Interviewer: The target is a DUF552 domain-containing protein from Candidatus Aenigmatarchaeota archaeon: MALRDFLPRKKEEVGEEEIKVIDEERVKEEEKIKIKIEKLVKSEDVDKIIRFARQMVVIVKTQELQKKDFGYMQTLIEKLKRNCKQNKIDIVGTQDGYLILAPSFVEIARE

The starting binder is a nanobody, numbered sequentially along its chain: DVQLVESGGGLVQPGGSLRLSCAASESIADFFGMAWYRQGPGEQRELVAVIIGLRSTYYADSVKGRFTISRDNAKNMVYLLMSNLRPEDTAVYYCNRGENGPWGQGTQVTVSS

Designer: Every structure and binding outcome here comes from a prediction, not a measurement.

Interviewer: Would changing the binder's asparagine 100 to lysine make it bind less well than the starting design?

Designer: No, it is predicted to bind about as well. This CDR3 position has no steady contact with the target as either residue, which probably explains the indifference. Elsewhere, binder Ser56 gains a hydrogen bond to target Gln66, without a clear benefit. The starting design remains the parent sequence, on which the next candidate is built.

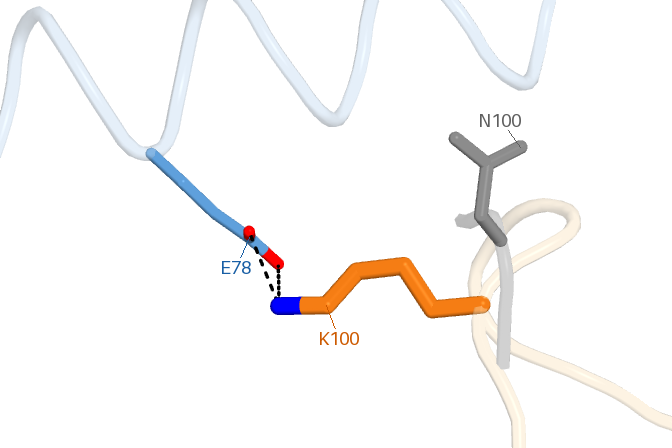
Asparagine 100 to lysine near target Glu78, with the old side chain gray, the new one orange and target residues blue. Dashes in these pictures mark polar contacts in a single prediction; some don't hold up in repeat predictions, and the text doesn't count them.

Interviewer: What do glycine 33 to isoleucine and arginine 97 to glutamine together do to complex formation?

Designer: It is predicted to be disfavoured. In the parent sequence, Gly33 in CDR1 and Arg97 in CDR3 both hydrogen-bond through their backbones to target Gln74. The candidate has no reliable pose, so its contacts are unknown. A branched side chain might crowd the space around Gly33, but neither replacement can be blamed alone. Both are dropped.

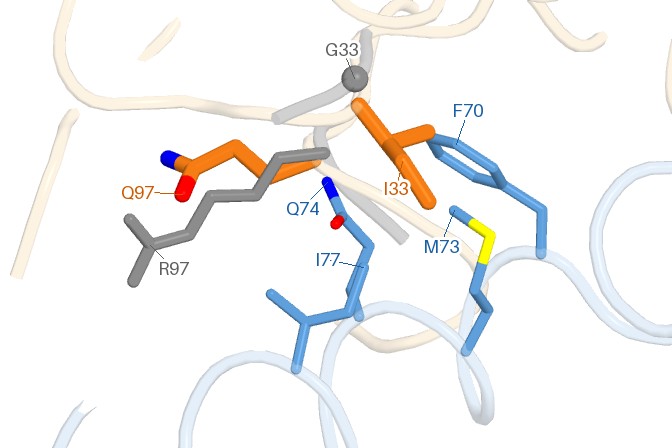
Glycine 33 to isoleucine and arginine 97 to glutamine, laid onto the earlier pose beside target Phe70, Met73, Gln74 and Ile77.

Interviewer: Does binding rise after phenylalanine 32 to tryptophan and methionine 34 to tryptophan?

Designer: Yes, predicted binding rises, and both CDR1 replacements enter the parent sequence. Binder Phe32 nestles among target Thr62, Met73, Ile77, Gly93, Gly97, Tyr98 and Leu99. Trp32 keeps all but Met73 and adds a hydrogen bond to the backbone of target Thr94, using a ring NH that phenylalanine lacks. Binder residue 34 only grazes target Phe70 before and after.

Other contacts shift too. Binder Leu54 gains a backbone hydrogen bond to target Gln95, Arg55 settles against target Asp96, and Ser56 bonds to target Gln66. Binder Asp30 and Gly33 lose their backbone bonds to target Lys81 and Gln74.

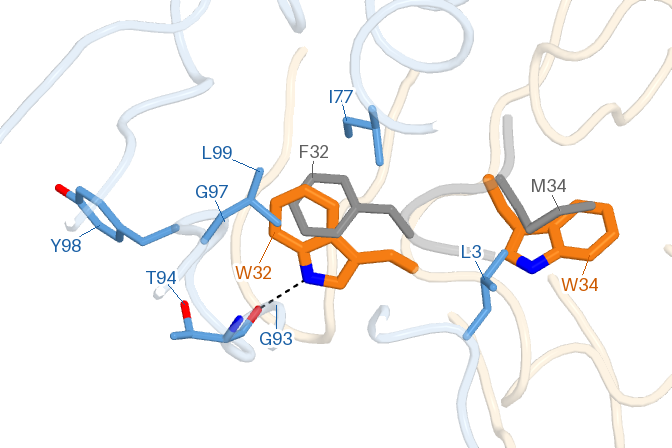
Phenylalanine 32 to tryptophan and methionine 34 to tryptophan, with target Ile77, Thr94, Tyr98 and Leu99.

Interviewer: Which direction does binding move with aspartate 30 to serine?

Designer: Nowhere; the prediction stays flat. This CDR1 residue no longer holds the target steadily in the parent sequence, and serine makes no lasting contact either, so the charge seems dispensable. Asp30 stays.

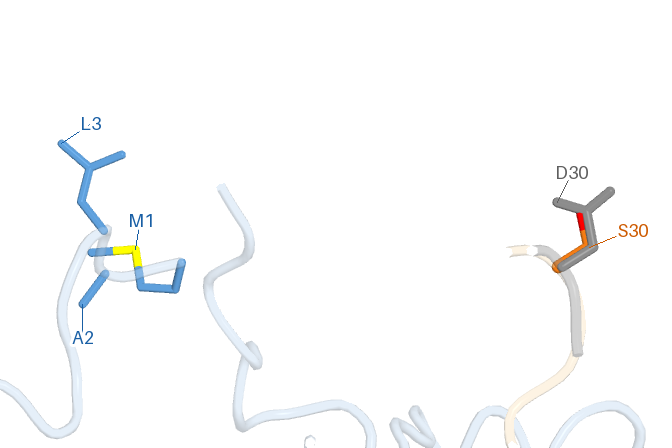
Aspartate 30 to serine, with target Met1, Ala2 and Leu3.

Interviewer: True or false: glycine 33 to glutamine would cost the binder some of its binding.

Designer: True, and the predicted loss is large. Binder Gly33 just brushes target Phe70 and Gln74, and with glutamine the complex cannot be placed with confidence. The loop probably needs glycine's small size or backbone freedom next to Trp32, so the replacement is discarded.

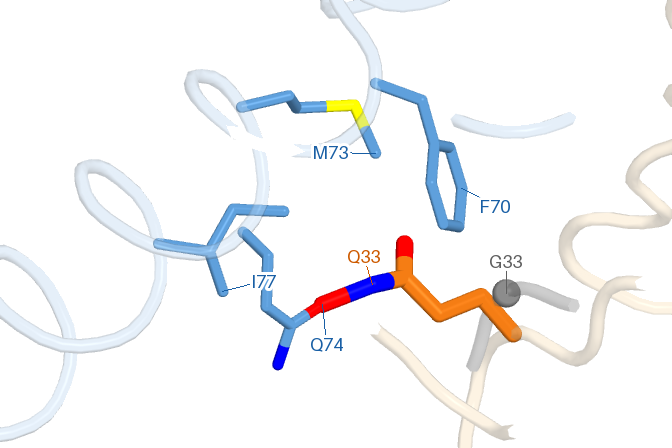
Glycine 33 to glutamine, with target Phe70, Met73, Gln74 and Ile77.

Interviewer: Would the glycine 98 to leucine candidate bind less well than the parent sequence?

Designer: Yes, it is expected to bind less well. Gly98 in CDR3 lightly touches target Phe70, Gly71 and Gln74. With leucine, the binder sits differently, resting that side chain on target Ile77 and bonding through its backbone to target Lys81. The added bulk may not fit the original arrangement, and the new contacts apparently fail to compensate. Gly98 is kept.

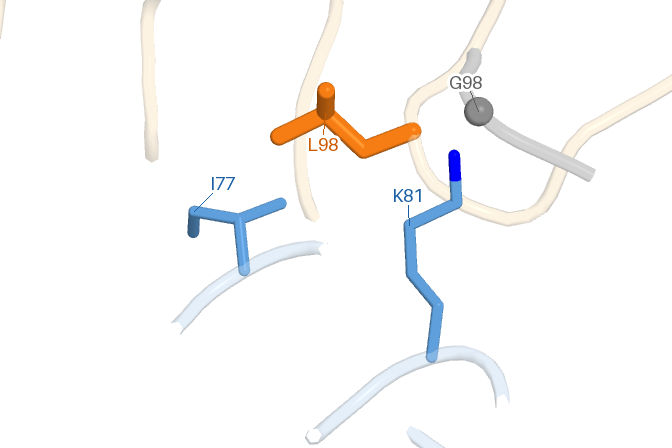
Glycine 98 to leucine, with the old binder laid onto the new pose beside target Ile77 and Lys81.

Interviewer: Predict the effect of isoleucine 52 to threonine with leucine 54 to methionine on complex formation.

Designer: It is predicted to be strongly disfavoured. In CDR2, Ile52 lies against target Gln66, Phe70, Met73 and Gly97, while Leu54 holds target Gln95 through packing and backbone hydrogen bonds. No trustworthy pose emerges for the candidate. Threonine's hydroxyl may suit those partly oily surroundings poorly, though the two effects cannot be separated. Neither replacement goes forward.

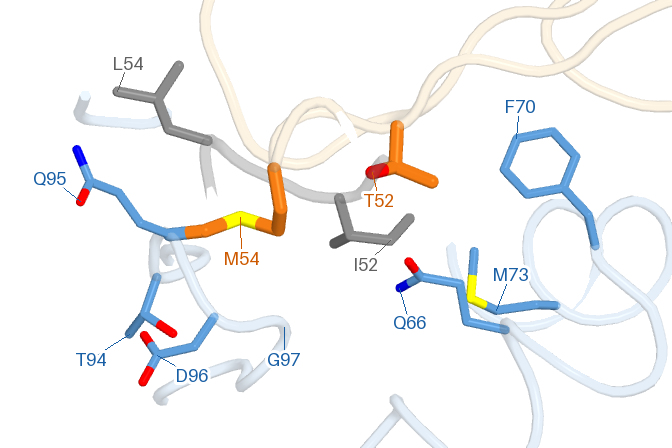
Isoleucine 52 to threonine and leucine 54 to methionine, with target Gln66, Phe70, Met73 and Gln95.

Interviewer: Does binding rise after serine 56 to leucine and tyrosine 58 to tryptophan?

Designer: No, predicted binding falls sharply. In CDR2, Ser56 hydrogen-bonds to target Gln66 and touches target Asp96, and Tyr58 leans on target Lys67. Leucine's side chain cannot make that hydrogen bond, and both replacements add bulk. Either could matter, but the candidate's placement is too uncertain to tell. The parent sequence stands.

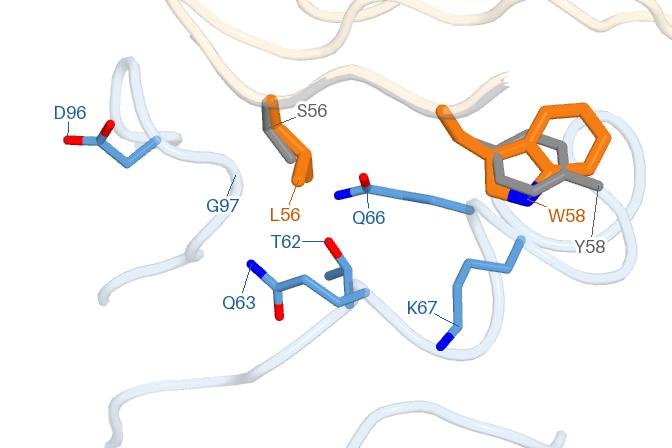
Serine 56 to leucine and tyrosine 58 to tryptophan, laid onto the earlier pose beside target Gln66, Lys67 and Asp96.

Interviewer: Which way does binding move with isoleucine 52 to valine?

Designer: Upward, in the prediction, so Val52 joins the parent sequence. Isoleucine reaches target Gln66, Phe70, Met73 and Gly97, whereas valine keeps only Gln66. The contacts alone do not explain the gain. Perhaps trimming a carbon eases a tight fit while keeping the side chain branched and nonpolar.

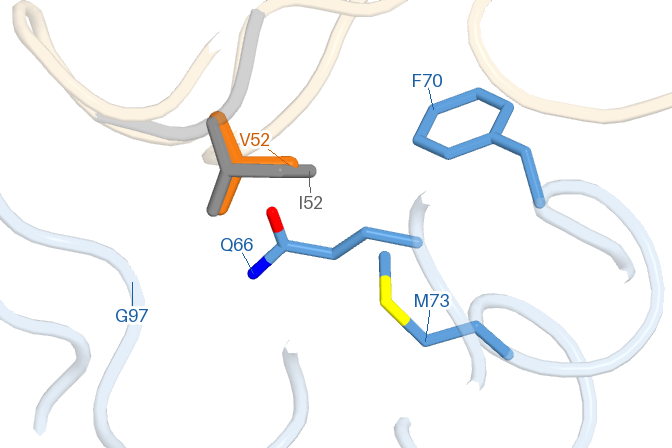
Isoleucine 52 to valine, with target Gln66, Phe70, Met73 and Gly97.

Interviewer: True or false: arginine 97 to histidine would cost some binding.

Designer: False; it gains predicted binding, and His97 is carried forward. Both residues make the same hydrogen bond from the CDR3 backbone to target Gln74, so the contacts offer no explanation. A shorter, mostly neutral side chain may simply be easier to accommodate.

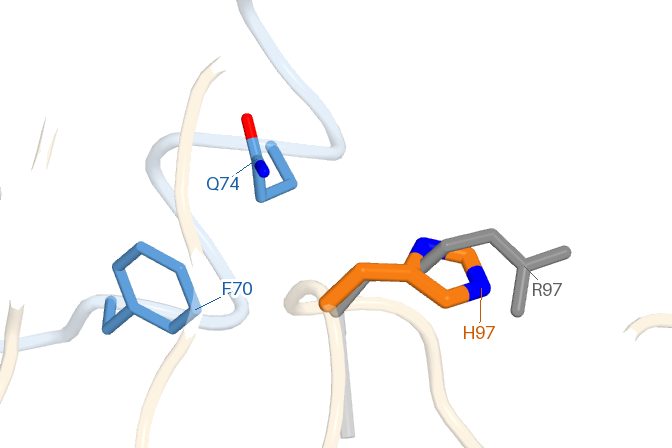
Arginine 97 to histidine, with target Phe70 and Gln74.

Interviewer: Would a candidate with alanine 35 to lysine and tyrosine 58 to aspartate bind less well?

Designer: Yes, far less well by prediction. Binder Ala35 sits against target Phe70 and Tyr58 against target Lys67, while the candidate finds no dependable pose. A long, charged lysine seems a poor substitute for a methyl group beside that ring, and any attraction between aspartate and target Lys67 fails to rescue the pair. Both are set aside, their separate effects unknown.

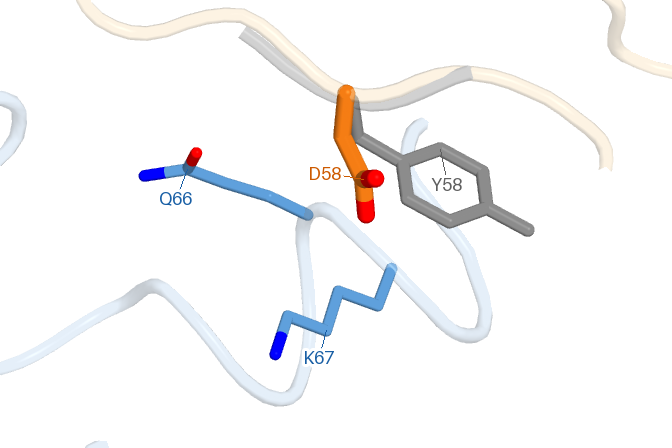
Tyrosine 58 to aspartate, laid onto the earlier pose beside target Gln66 and Lys67.

Interviewer: How does tyrosine 59 to phenylalanine affect complex formation?

Designer: It is predicted to leave it unaffected. Neither ring at this CDR2 position steadily engages the target, so removing the hydroxyl appears to matter little. The parent sequence keeps Tyr59.

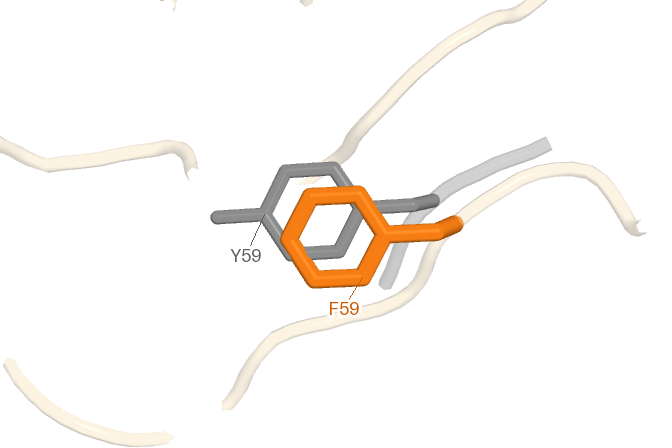
Tyrosine 59 to phenylalanine, with no target residue close enough to be drawn.

Interviewer: Determine whether binding rises after tryptophan 32 to phenylalanine and tyrosine 58 to arginine.

Designer: No, computed binding falls steeply, and neither is kept. Binder Phe32 has the same packing partners as tryptophan but loses the bond to target Thr94. Arg58 goes beyond tyrosine's contact with target Lys67, touching both Gln66 and Lys67 and bonding to their backbones. Target Gln95 gains a hydrogen bond from binder Arg55 and loses one with the backbone of binder Leu54. New hydrogen bonds evidently do not guarantee a better prediction.

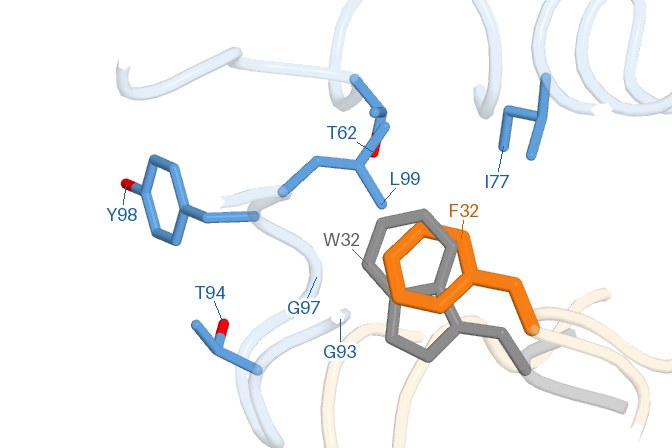
Tryptophan 32 to phenylalanine, with target Thr62, Ile77, Thr94 and Tyr98.

Interviewer: Which direction does binding move with leucine 54 to glutamine and tyrosine 58 to asparagine?

Designer: Upward, as modelled, and both enter the parent sequence. Binder Gln54 keeps leucine's packing and backbone bonds with target Gln95. Asn58 retains the contact with target Lys67 and adds packing and a hydrogen bond to target Gln66. A compact amide suits a glutamine partner, since each can donate and accept hydrogen bonds, but the gain belongs to the two replacements together.

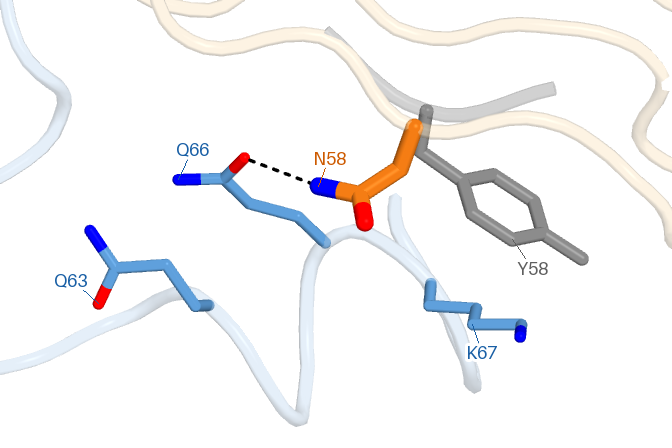
Tyrosine 58 to asparagine, with target Gln63, Gln66 and Lys67.

Interviewer: True or false: asparagine 58 to phenylalanine would cost some binding.

Designer: True, predicted binding is lost. Phenylalanine still rests on target Lys67 but gives up both the packing and the hydrogen bond with target Gln66. This single replacement suggests that asparagine's hold on Gln66 matters, and binder Asn58 stays.

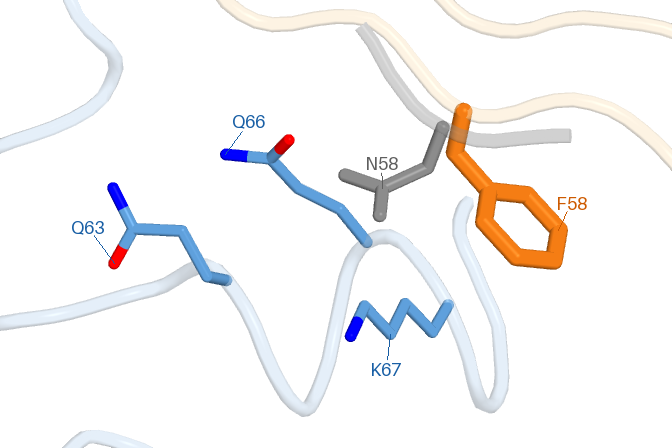
Asparagine 58 to phenylalanine, with target Gln63, Gln66 and Lys67.

Interviewer: Would tryptophan 34 to methionine with serine 56 to aspartate bind less well than the parent sequence?

Designer: Yes, it is predicted to bind far less well. Binder residue 34 still only skims target Phe70. Asp56 keeps serine's contacts with target Gln66 and Asp96 and adds target Gly97, but neighbouring aspartates may repel. Binder Trp32 loses its bond to target Thr94, and Gln54 loses a backbone bond to target Gln95. New contacts from binder Asp30, Trp32 and Arg55 to target Lys81, Met73 and Gln95, respectively, do not compensate. Either replacement could be responsible, and both are dropped.

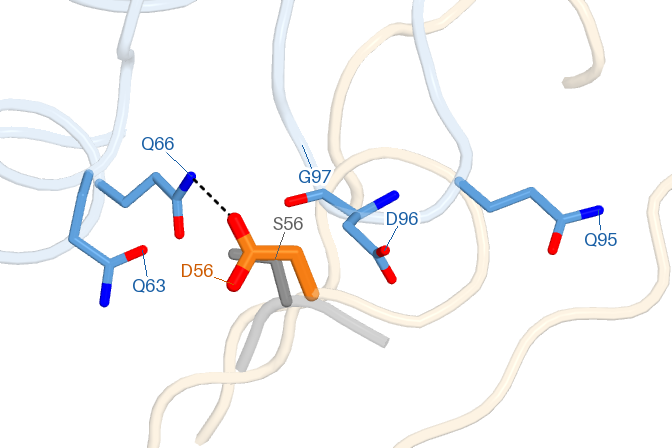
Serine 56 to aspartate, with target Gln66, Gln95, Asp96 and Gly97.

Interviewer: Predict what glycine 33 to serine does to complex formation.

Designer: It is predicted to be disfavoured. Serine presses on target Phe70, where glycine only brushes target Phe70 and Gln74. Even this small side chain carries a cost, supporting the inference that the binder needs space or flexibility here. Gly33 remains.

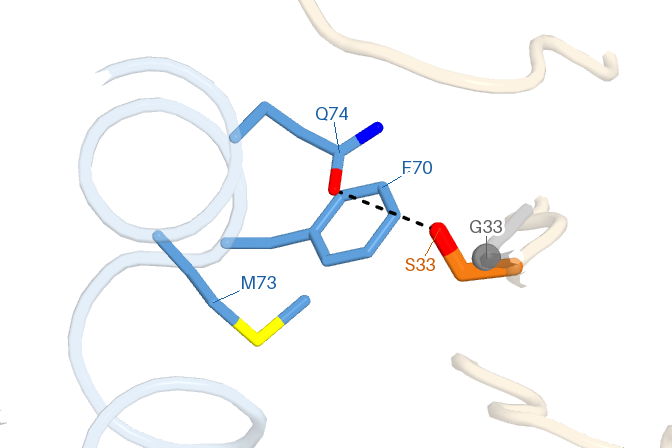
Glycine 33 to serine, with target Phe70, Met73 and Gln74.

Interviewer: Does binding rise after tryptophan 32 to phenylalanine alone?

Designer: No, predicted binding falls, so Trp32 stays. Phenylalanine keeps most of the packing but loses target Thr62 and the hydrogen bond to target Thr94. Binder Val52 and Arg55 pick up contacts with target Met73 and Gln95, while binder Leu47 and Ser56 lose theirs with target Phe70 and Asp96. This isolates a benefit from tryptophan, probably through its larger ring and NH donor.

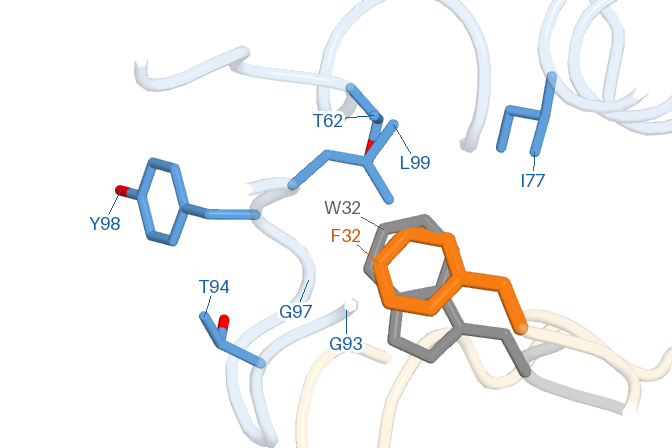
Tryptophan 32 to phenylalanine, with target Thr62, Ile77, Thr94 and Leu99.

Interviewer: Which way does binding move with glutamate 99 to lysine?

Designer: Nowhere; it is predicted to stay flat. Glu99 in CDR3 touches target Gly71 and sits near the like-charged target Asp69, whereas lysine makes no stable contact. Relief from repulsion may offset the lost packing, or both may be minor. Glu99 is retained.

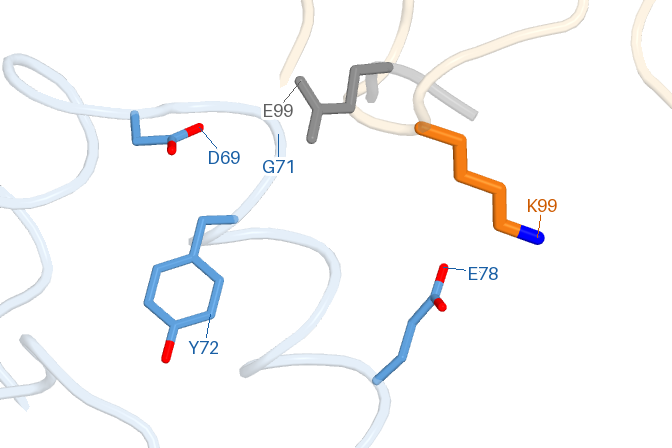
Glutamate 99 to lysine, with target Asp69, Gly71, Tyr72 and Glu78.

Interviewer: Which design comes out best overall?

Designer: The one combining phenylalanine 32 to tryptophan, methionine 34 to tryptophan, isoleucine 52 to valine, leucine 54 to glutamine, tyrosine 58 to asparagine and arginine 97 to histidine. It has a confidently modelled interface and is predicted to bind far better than the start: DVQLVESGGGLVQPGGSLRLSCAASESIADFWGWAWYRQGPGEQRELVAVIVGQRSTNYADSVKGRFTISRDNAKNMVYLLMSNLRPEDTAVYYCNHGENGPWGQGTQVTVSS

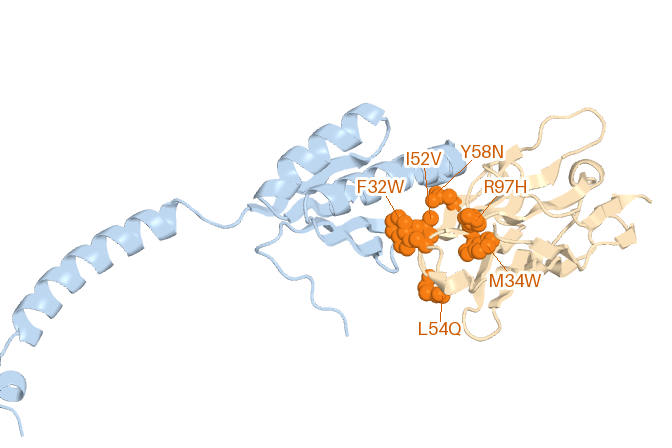
The whole final complex, with the target pale blue, the binder pale orange and side chains that differ from the start as orange spheres.

Interviewer: What does this target want from a binder?

Designer: The predictions favour tryptophan at binder position 32, filling the site around target Ile77, Tyr98 and Leu99 and bonding to the backbone of target Thr94. Nonpolar binder residues Ala35, Leu47 and Val50 surround target Phe70. Valine is preferred to isoleucine at 52, and histidine to arginine at 97, for less certain reasons.

The rest is largely polar. Small, neutral Ser56 and Asn58 on the binder hydrogen-bond to target Gln66. The backbones of binder Gln54 and Arg55 pair with that of target Gln95, and binder Arg55 and Asp61 form salt bridges with target Asp96 and Lys67.

The predictions favour keeping glycine at binder positions 33 and 98 and avoiding phenylalanine at 32 and 58. Paired replacements also caution against lysine at 35, threonine at 52, leucine or aspartate at 56, and tryptophan or a charge at 58. The replacements at 30, 59, 99 and 100 make little predicted difference.